Designing a nanobody against PqqD

How can a binder grip a surface where greasy side chains lie among negative charges? Covering the former sheds water favorably, while burying the latter is costly unless they find polar partners. This largely helical site poses that problem on PqqD, the pyrroloquinoline quinone biosynthesis peptide chaperone from Deinococcus. All structures and binding effects here are computed, not measured.

The target sequence: MSLHLYRGARLRYDRTREQHVLLRAEEVTELNATAFEILSLCDGRSDAAVVAELLTRYPQADPAELAADVAEFLAEAQASQWIQRTEGTP

The starting nanobody: QVQLQESGGGLVQAGGSLRLSCAASGRTFSDYAMGWFRQAPGKEREFVATVSRSGGYTVYADFVKGRFTLSRDNAKNMVYLQMNSLKPEDTAVYYCGAREGSIFLAGWPRYYYWGQGTQVTVSS

This is the structural model for those sequences.
Amino acid sequence: MSLHLYRGARLRYDRTREQHVLLRAEEVTELNATAFEILSLCDGRSDAAVVAELLTRYPQADPAELAADVAEFLAEAQASQWIQRTEGTP
Amino acid sequence: QVQLQESGGGLVQAGGSLRLSCAASGRTFSDYAMGWFRQAPGKEREFVATVSRSGGYTVYADFVKGRFTLSRDNAKNMVYLQMNSLKPEDTAVYYCGAREGSIFLAGWPRYYYWGQGTQVTVSS
């Protein structure tokens, strides 16, 4: 499965709020920096590749906790139509 | 469920420091990611910082820029926000928040249990 931003979704930094945001349709959603970082990694790579990259960036994080936190975020983001998945070979 | 009580707010001069505390009830404290949000008059509640359930990693809002340090003590059911180099722009009611699940959802306040807030006022 390959991860992409949902159609029409864009990532921006809002300088007035000093906050990362996700823009979709007419909605603005504030993101913490790491949520923005995860969404920026949804560039066609797999879930496992996202986790692997984040573990290189956060070497002190517990791998199982980080993986579970990323998985929960991606599930919520997919349910909210901020990301979409494309079918891939198992 | 979790109940939260903030303390440590007050009036401080610009450049000063404050340490906010959040006391949590219940032995389920370690099941929650913990964080701080703030809300200035007329503005939306904004994310400040959050720490993972184990305390293994912490995420800060970009505007913090190393001025604030978030920590948790799971043995004492406490969360602390050390705020240094305070600016008048930091004036707000600060809320401790707890959420089940992912620290990466910290920007979505609808998933939090909240304290009643503590006022921080930074004078010029």

Numbering runs sequentially along each chain, with no antibody scheme. Target residues are marked as such; all others are the binder's. Each variant is compared with its parent, the best design up to that point.

What does G101K do, at a CDR3 glycine that only grazes target D69 and E72? It is computed to be unfavorable, and the complex cannot be modelled reliably. Despite the nearby acids, the loop may need glycine's small size or flexibility.

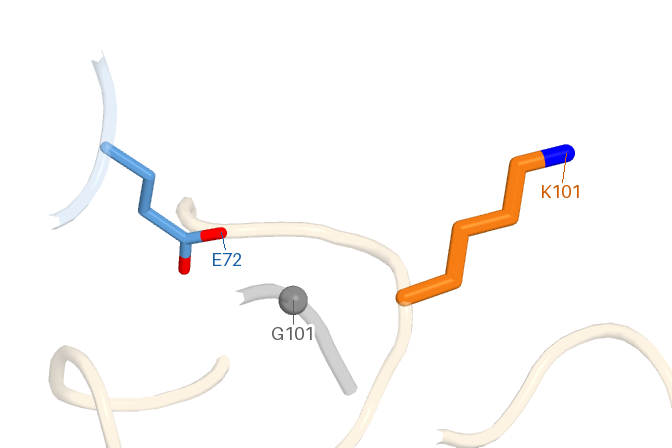
G101K beside target E72, overlaid on the parent's pose, with the old side chain gray, the new one orange and the target blue. The close-ups each come from a single predicted structure, whose polar contacts are dashed; some don't hold up in repeat predictions, and the text doesn't count them.

And G107Q, at another CDR3 glycine, in faint contact with target N32? Predicted binding is greatly improved, and this variant becomes the parent. Glutamine hydrogen-bonds to the backbone of target E30 and N32 and lies against target L31, N32, A35 and W82. Its neutral amide probably satisfies exposed backbone groups while its stem fills empty space.

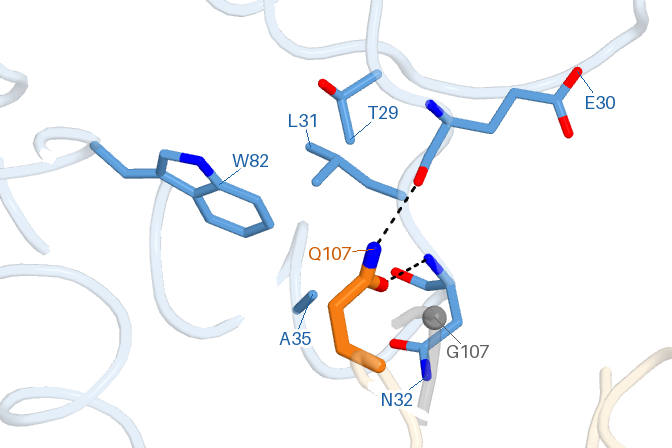
G107Q with target T29, E30, L31, N32, A35 and W82.

What follows from pairing Y57F with I103H? In CDR2, Y57 rests on target Y58, A61, E65 and L66 and hydrogen-bonds to target D69, which I103 also touches. The predicted effect is strongly negative, with no dependable binding mode. Both mutations alter the surroundings of one aspartate, and either could be responsible.

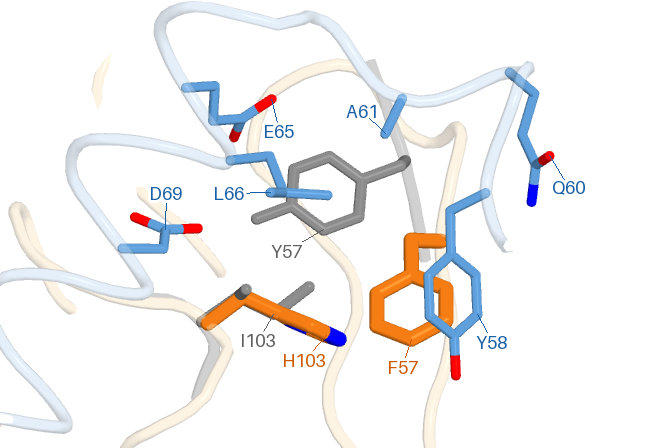
Y57F and I103H with target Y58, Q60, A61, E65, L66 and D69.

How does L105H fare, given that the leucine brushes target E72, F73 and E76? It is expected to reduce affinity sharply. The binder shifts, the backbone of H105 bonds to target N32, and Q107 loses its hold on target E30 and L31. The rearrangement seems to cost more than the new bond returns.

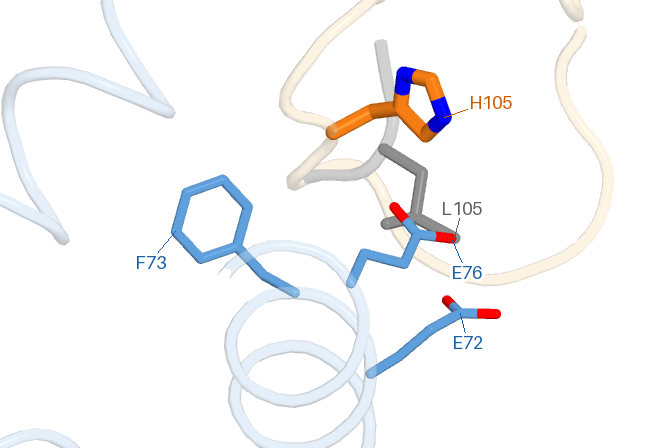
L105H with target E72, F73 and E76.

What about W108E, where tryptophan covers target F73, E76, A77 and W82? This is computed to be highly unfavorable. Glutamate makes no lasting contact, and Q107 loses its bonds to the target backbone. A charged group is presumably a poor cover for an aromatic patch bordered by an acid.

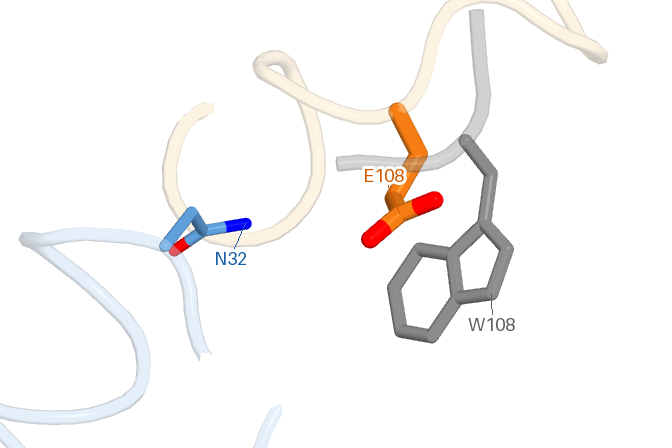
W108E with target N32, the parent overlaid on the variant's pose.

How do G56Y and G101V act together, when G56 skims target Q60, A61 and E65, and G101 skims target E72? Predicted binding is much reduced, and no credible complex emerges. Both add bulk and restrict the backbone, but their effects cannot be separated.

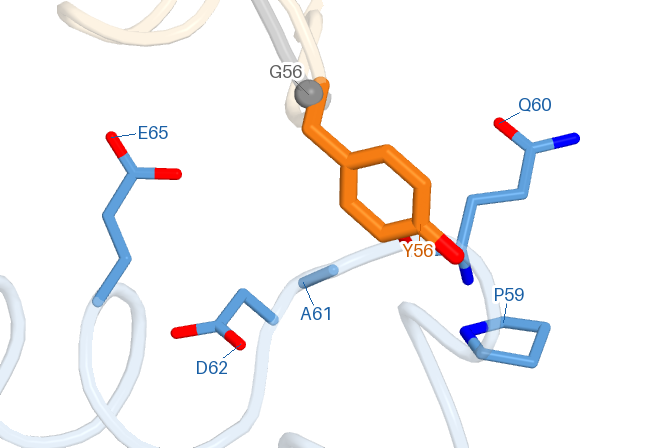
G56Y, overlaid on the parent's pose, with target P59, Q60, A61, D62 and E65.

What happens with Q107D, at the glutamine bonded to the backbone of target E30 and N32? The predicted effect is severely negative, leaving the binder's placement uncertain. Aspartate is shorter, cannot donate hydrogen bonds to backbone carbonyls and brings negative charge toward target E30, all plausible reasons.

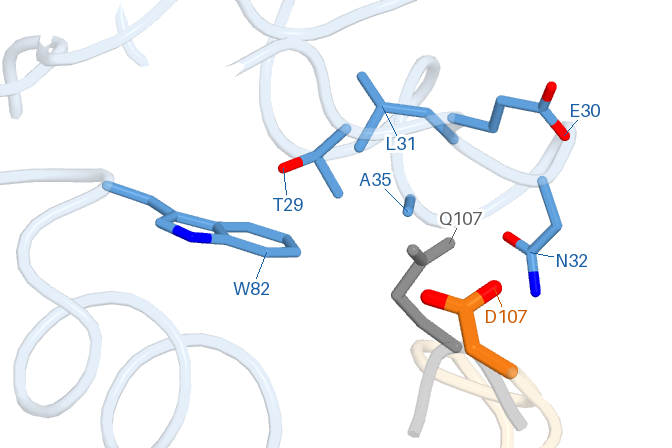
Q107D, overlaid on the parent's pose, with target T29, E30, L31, N32, A35 and W82.

Does T58A matter, at a CDR2 threonine with no consistent target contact? It is expected to enhance affinity and is carried forward. Alanine only grazes target Y58, while framework residue F47 gains contact with target N32. The benefit may be indirect, as local contacts hardly explain it.

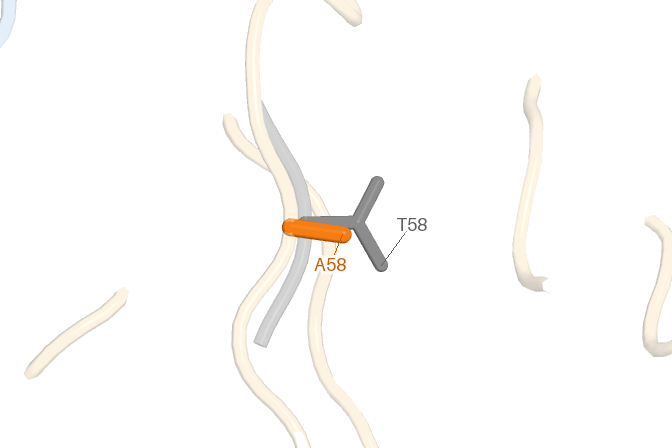
T58A, with no target residue close enough to be drawn.

What comes of E100L with I103A, where E100 makes no regular contact and I103 leans on target D69? The pair is computed to be favorable, and both join the parent. L100 stays clear of the target, and A103 lightly touches target T34 and D69. Meanwhile Y57 packs against target D69, V59 reaches target A33, and the F104 backbone bonds to target T34. Less negative charge or less bulk may let the loops settle, though neither mutation can be credited alone.

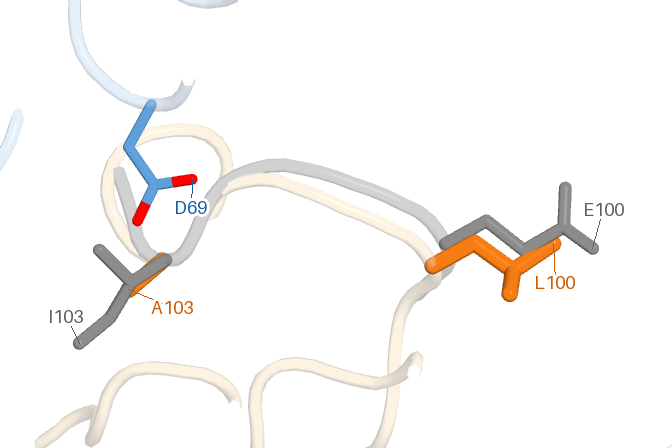
I103A and E100L with target D69.

Now consider Y57F with F104L. Y57 bonds to target D69, while F104 sits among target T34, I38, L66, D69 and F73. What results? Predicted binding is greatly reduced. F57 keeps only target L66. L104 occupies much the same pocket, trading target L66 for target V70, but loses the backbone bond to target T34. Either loss could matter.

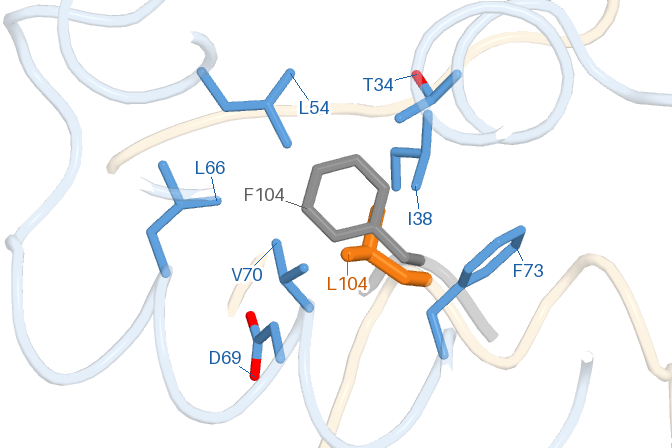
F104L with target T34, I38, L54, L66, D69, V70 and F73.

What of G56W with S102Y? G56 lies loosely by target Q60, A61 and E65; S102 bonds to the backbone of target D69 and, through its own backbone, to target E72. The pair is computed to be very unfavorable, with no trustworthy complex. Crowding at the serine's close approach is one possibility, but the tryptophan may contribute.

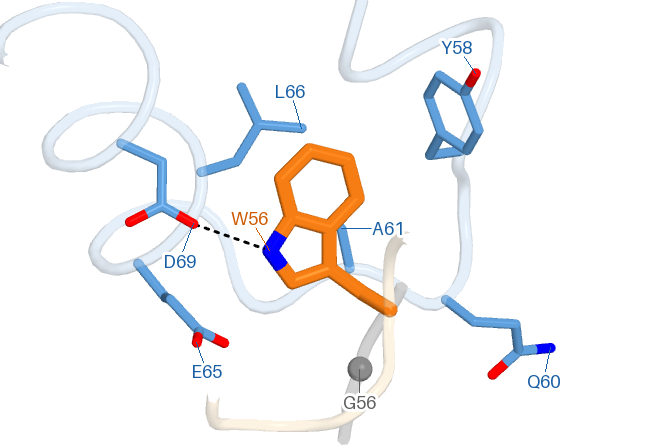
G56W with target Y58, Q60, A61, E65, L66 and D69.

What does Y57F do alone, removing only the hydroxyl that bonds to target D69? It is expected to reduce affinity substantially. The ring still rests on target Y58, A61, L66 and D69, yet the hydrogen bond disappears, as do the contacts of F47 and the F104 backbone with target T34. The hydroxyl probably satisfies a covered carboxylate and helps position the binder. Its loss could account for both double variants containing Y57F.

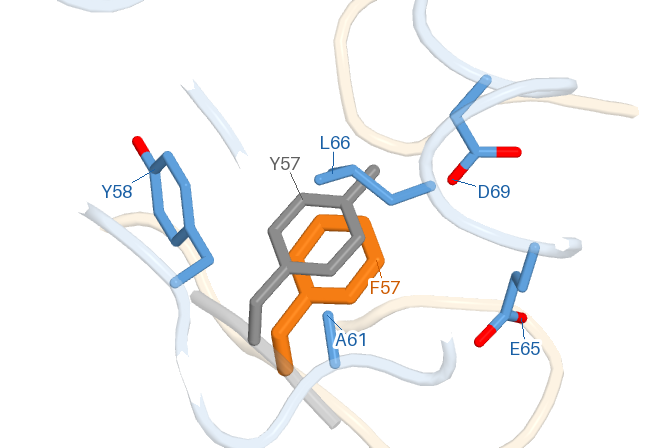
Y57F with target Y58, A61, E65, L66 and D69.

How does G56F with S102Q compare, again changing the glycine near target Q60 and the serine bonded to target D69 and E72? The predicted effect is strongly negative, and the binding mode is unresolved. Glutamine can form hydrogen bonds but may be too long here; its share of the loss is unknown.

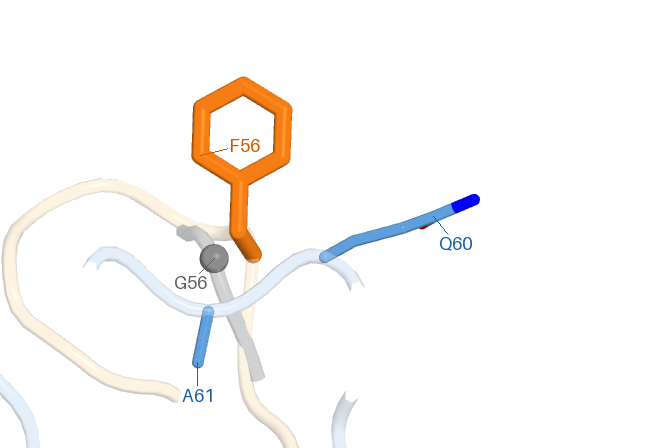
G56F, overlaid on the parent's pose, with target Q60 and A61.

What happens when S54Y accompanies Q107L? S54 bonds to target E65 through both side chain and backbone, and Q107 bonds to target E30, N32 and T34. Predicted binding is markedly reduced. Y54 keeps the backbone bond and lies against target E65, while L107 touches only target A35. Lost hydrogen bonds at both positions probably outweigh new contacts elsewhere, including a salt bridge from R53 to target E72.

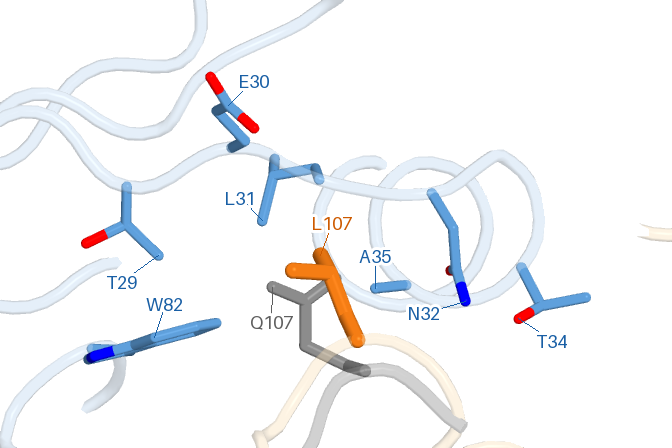
Q107L with target T29, E30, L31, N32, T34, A35 and W82.

And Y57E, at the tyrosine that spans target Y58, A61 and L66 and bonds to target D69? This is computed to be deeply unfavorable, and no convincing complex forms. Glutamate gives up the ring and likely repels the aspartate that the hydroxyl partnered.

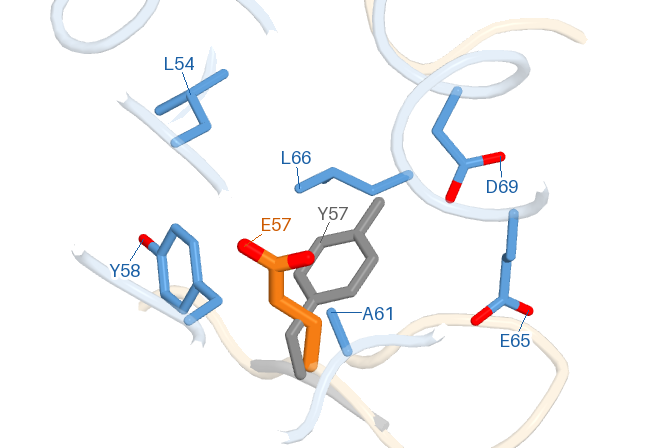
Y57E, overlaid on the parent's pose, with target L54, Y58, A61, E65, L66 and D69.

What is the effect of S102N, at the serine tied to target D69 and E72? It is expected to reduce affinity greatly. Asparagine bonds to target E72, but both original bonds involving backbone atoms are gone. Serine's short reach appears to matter as much as its polarity.

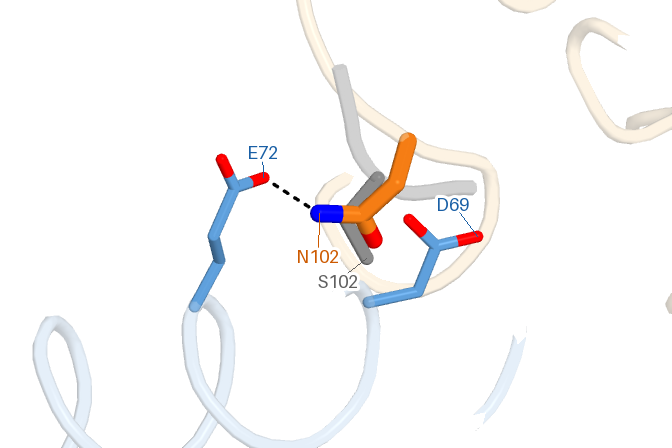
S102N with target D69 and E72.

How does W108E behave in the current parent, whose tryptophan still covers target F73, E76, A77 and W82? Again the predicted effect is strongly negative. Glutamate finds no stable partner, and contacts with target A33 and T34 are lost elsewhere. L105 reaches target F73 but apparently cannot replace the large ring.

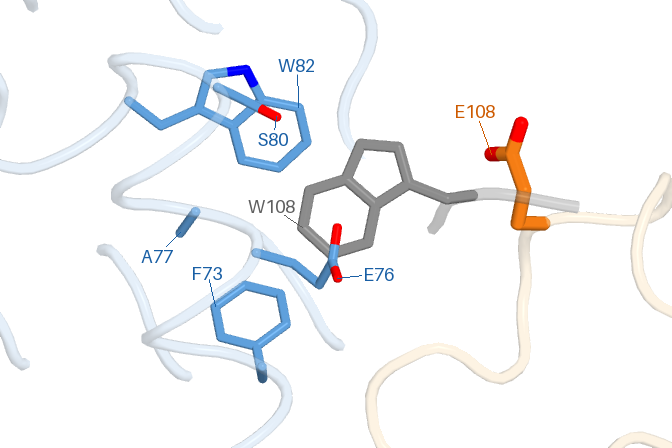
W108E with target F73, E76, A77, S80 and W82.

What does L105K bring, where leucine now lies against target E72? Predicted binding is heavily reduced, even though lysine forms a salt bridge with target E76. An exposed ion pair competes with water and may not repay the lost leucine packing, but the contacts leave so large a loss unexplained.

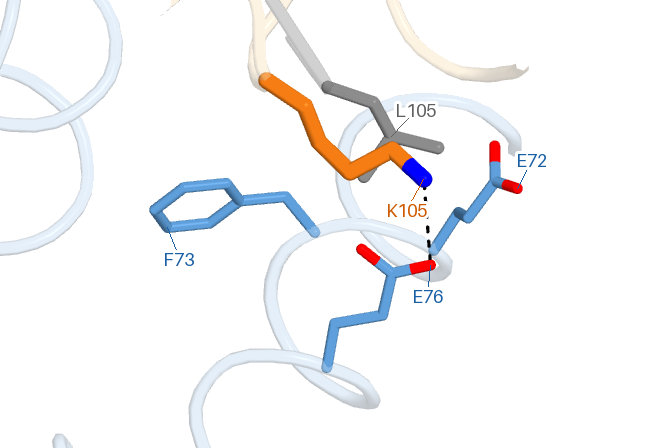
L105K with target E72, F73 and E76.

What about G56R, at the glycine skimming target Q60, A61 and E65? Predicted binding is essentially unchanged, and the parent is kept. Arginine bonds to the backbone of target Q60 and rests on target A61 and D62, while Y57 loses packing with target D69, perhaps an even trade. Glycine is therefore not essential here, and the aromatic replacements were never tested alone.

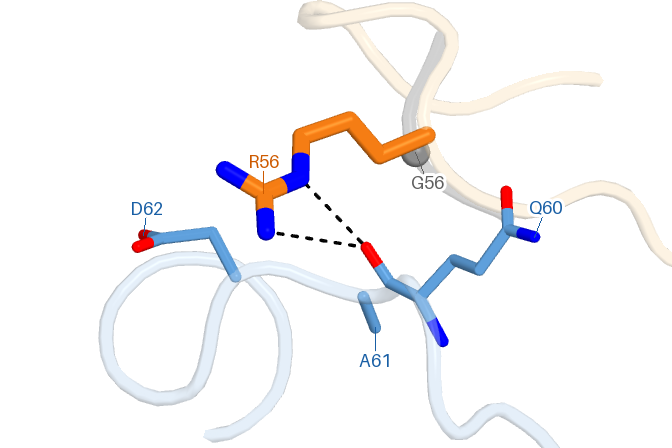
G56R with target Q60, A61 and D62.

The best design carries T58A, E100L, I103A and G107Q. Its interface is modelled with confidence, and its predicted binding is greatly improved over the start.

Its sequence: QVQLQESGGGLVQAGGSLRLSCAASGRTFSDYAMGWFRQAPGKEREFVATVSRSGGYAVYADFVKGRFTLSRDNAKNMVYLQMNSLKPEDTAVYYCGARLGSAFLAQWPRYYYWGQGTQVTVSS

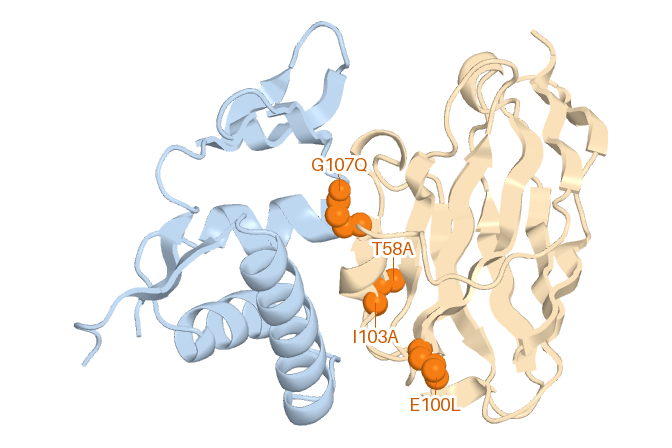
The final complex, with the target pale blue, the binder pale orange and side chains that differ from the start as orange spheres.

So what does this target want? The predictions favor rings on its hydrophobic patches and precisely placed neutral hydrogen-bond donors beside them. Position 57 calls for tyrosine, with its hydroxyl on target D69; 102 for a short serine against the same helix; 107 for glutamine reaching the backbone of target E30 and N32; and 108 for tryptophan over target F73 and W82. F104 fills the pocket by target I38 and L66, and S52 and S54 bond to target E65, though none was varied alone.

Around this core, the models favor alanine at 58, L100 together with A103, glycine over lysine at 101, and leucine over histidine or lysine at 105. They disfavor acids at 57, 107 and 108 and larger side chains at 102. Positive charge is no shortcut on this acidic surface: no added lysine or arginine improves predicted binding.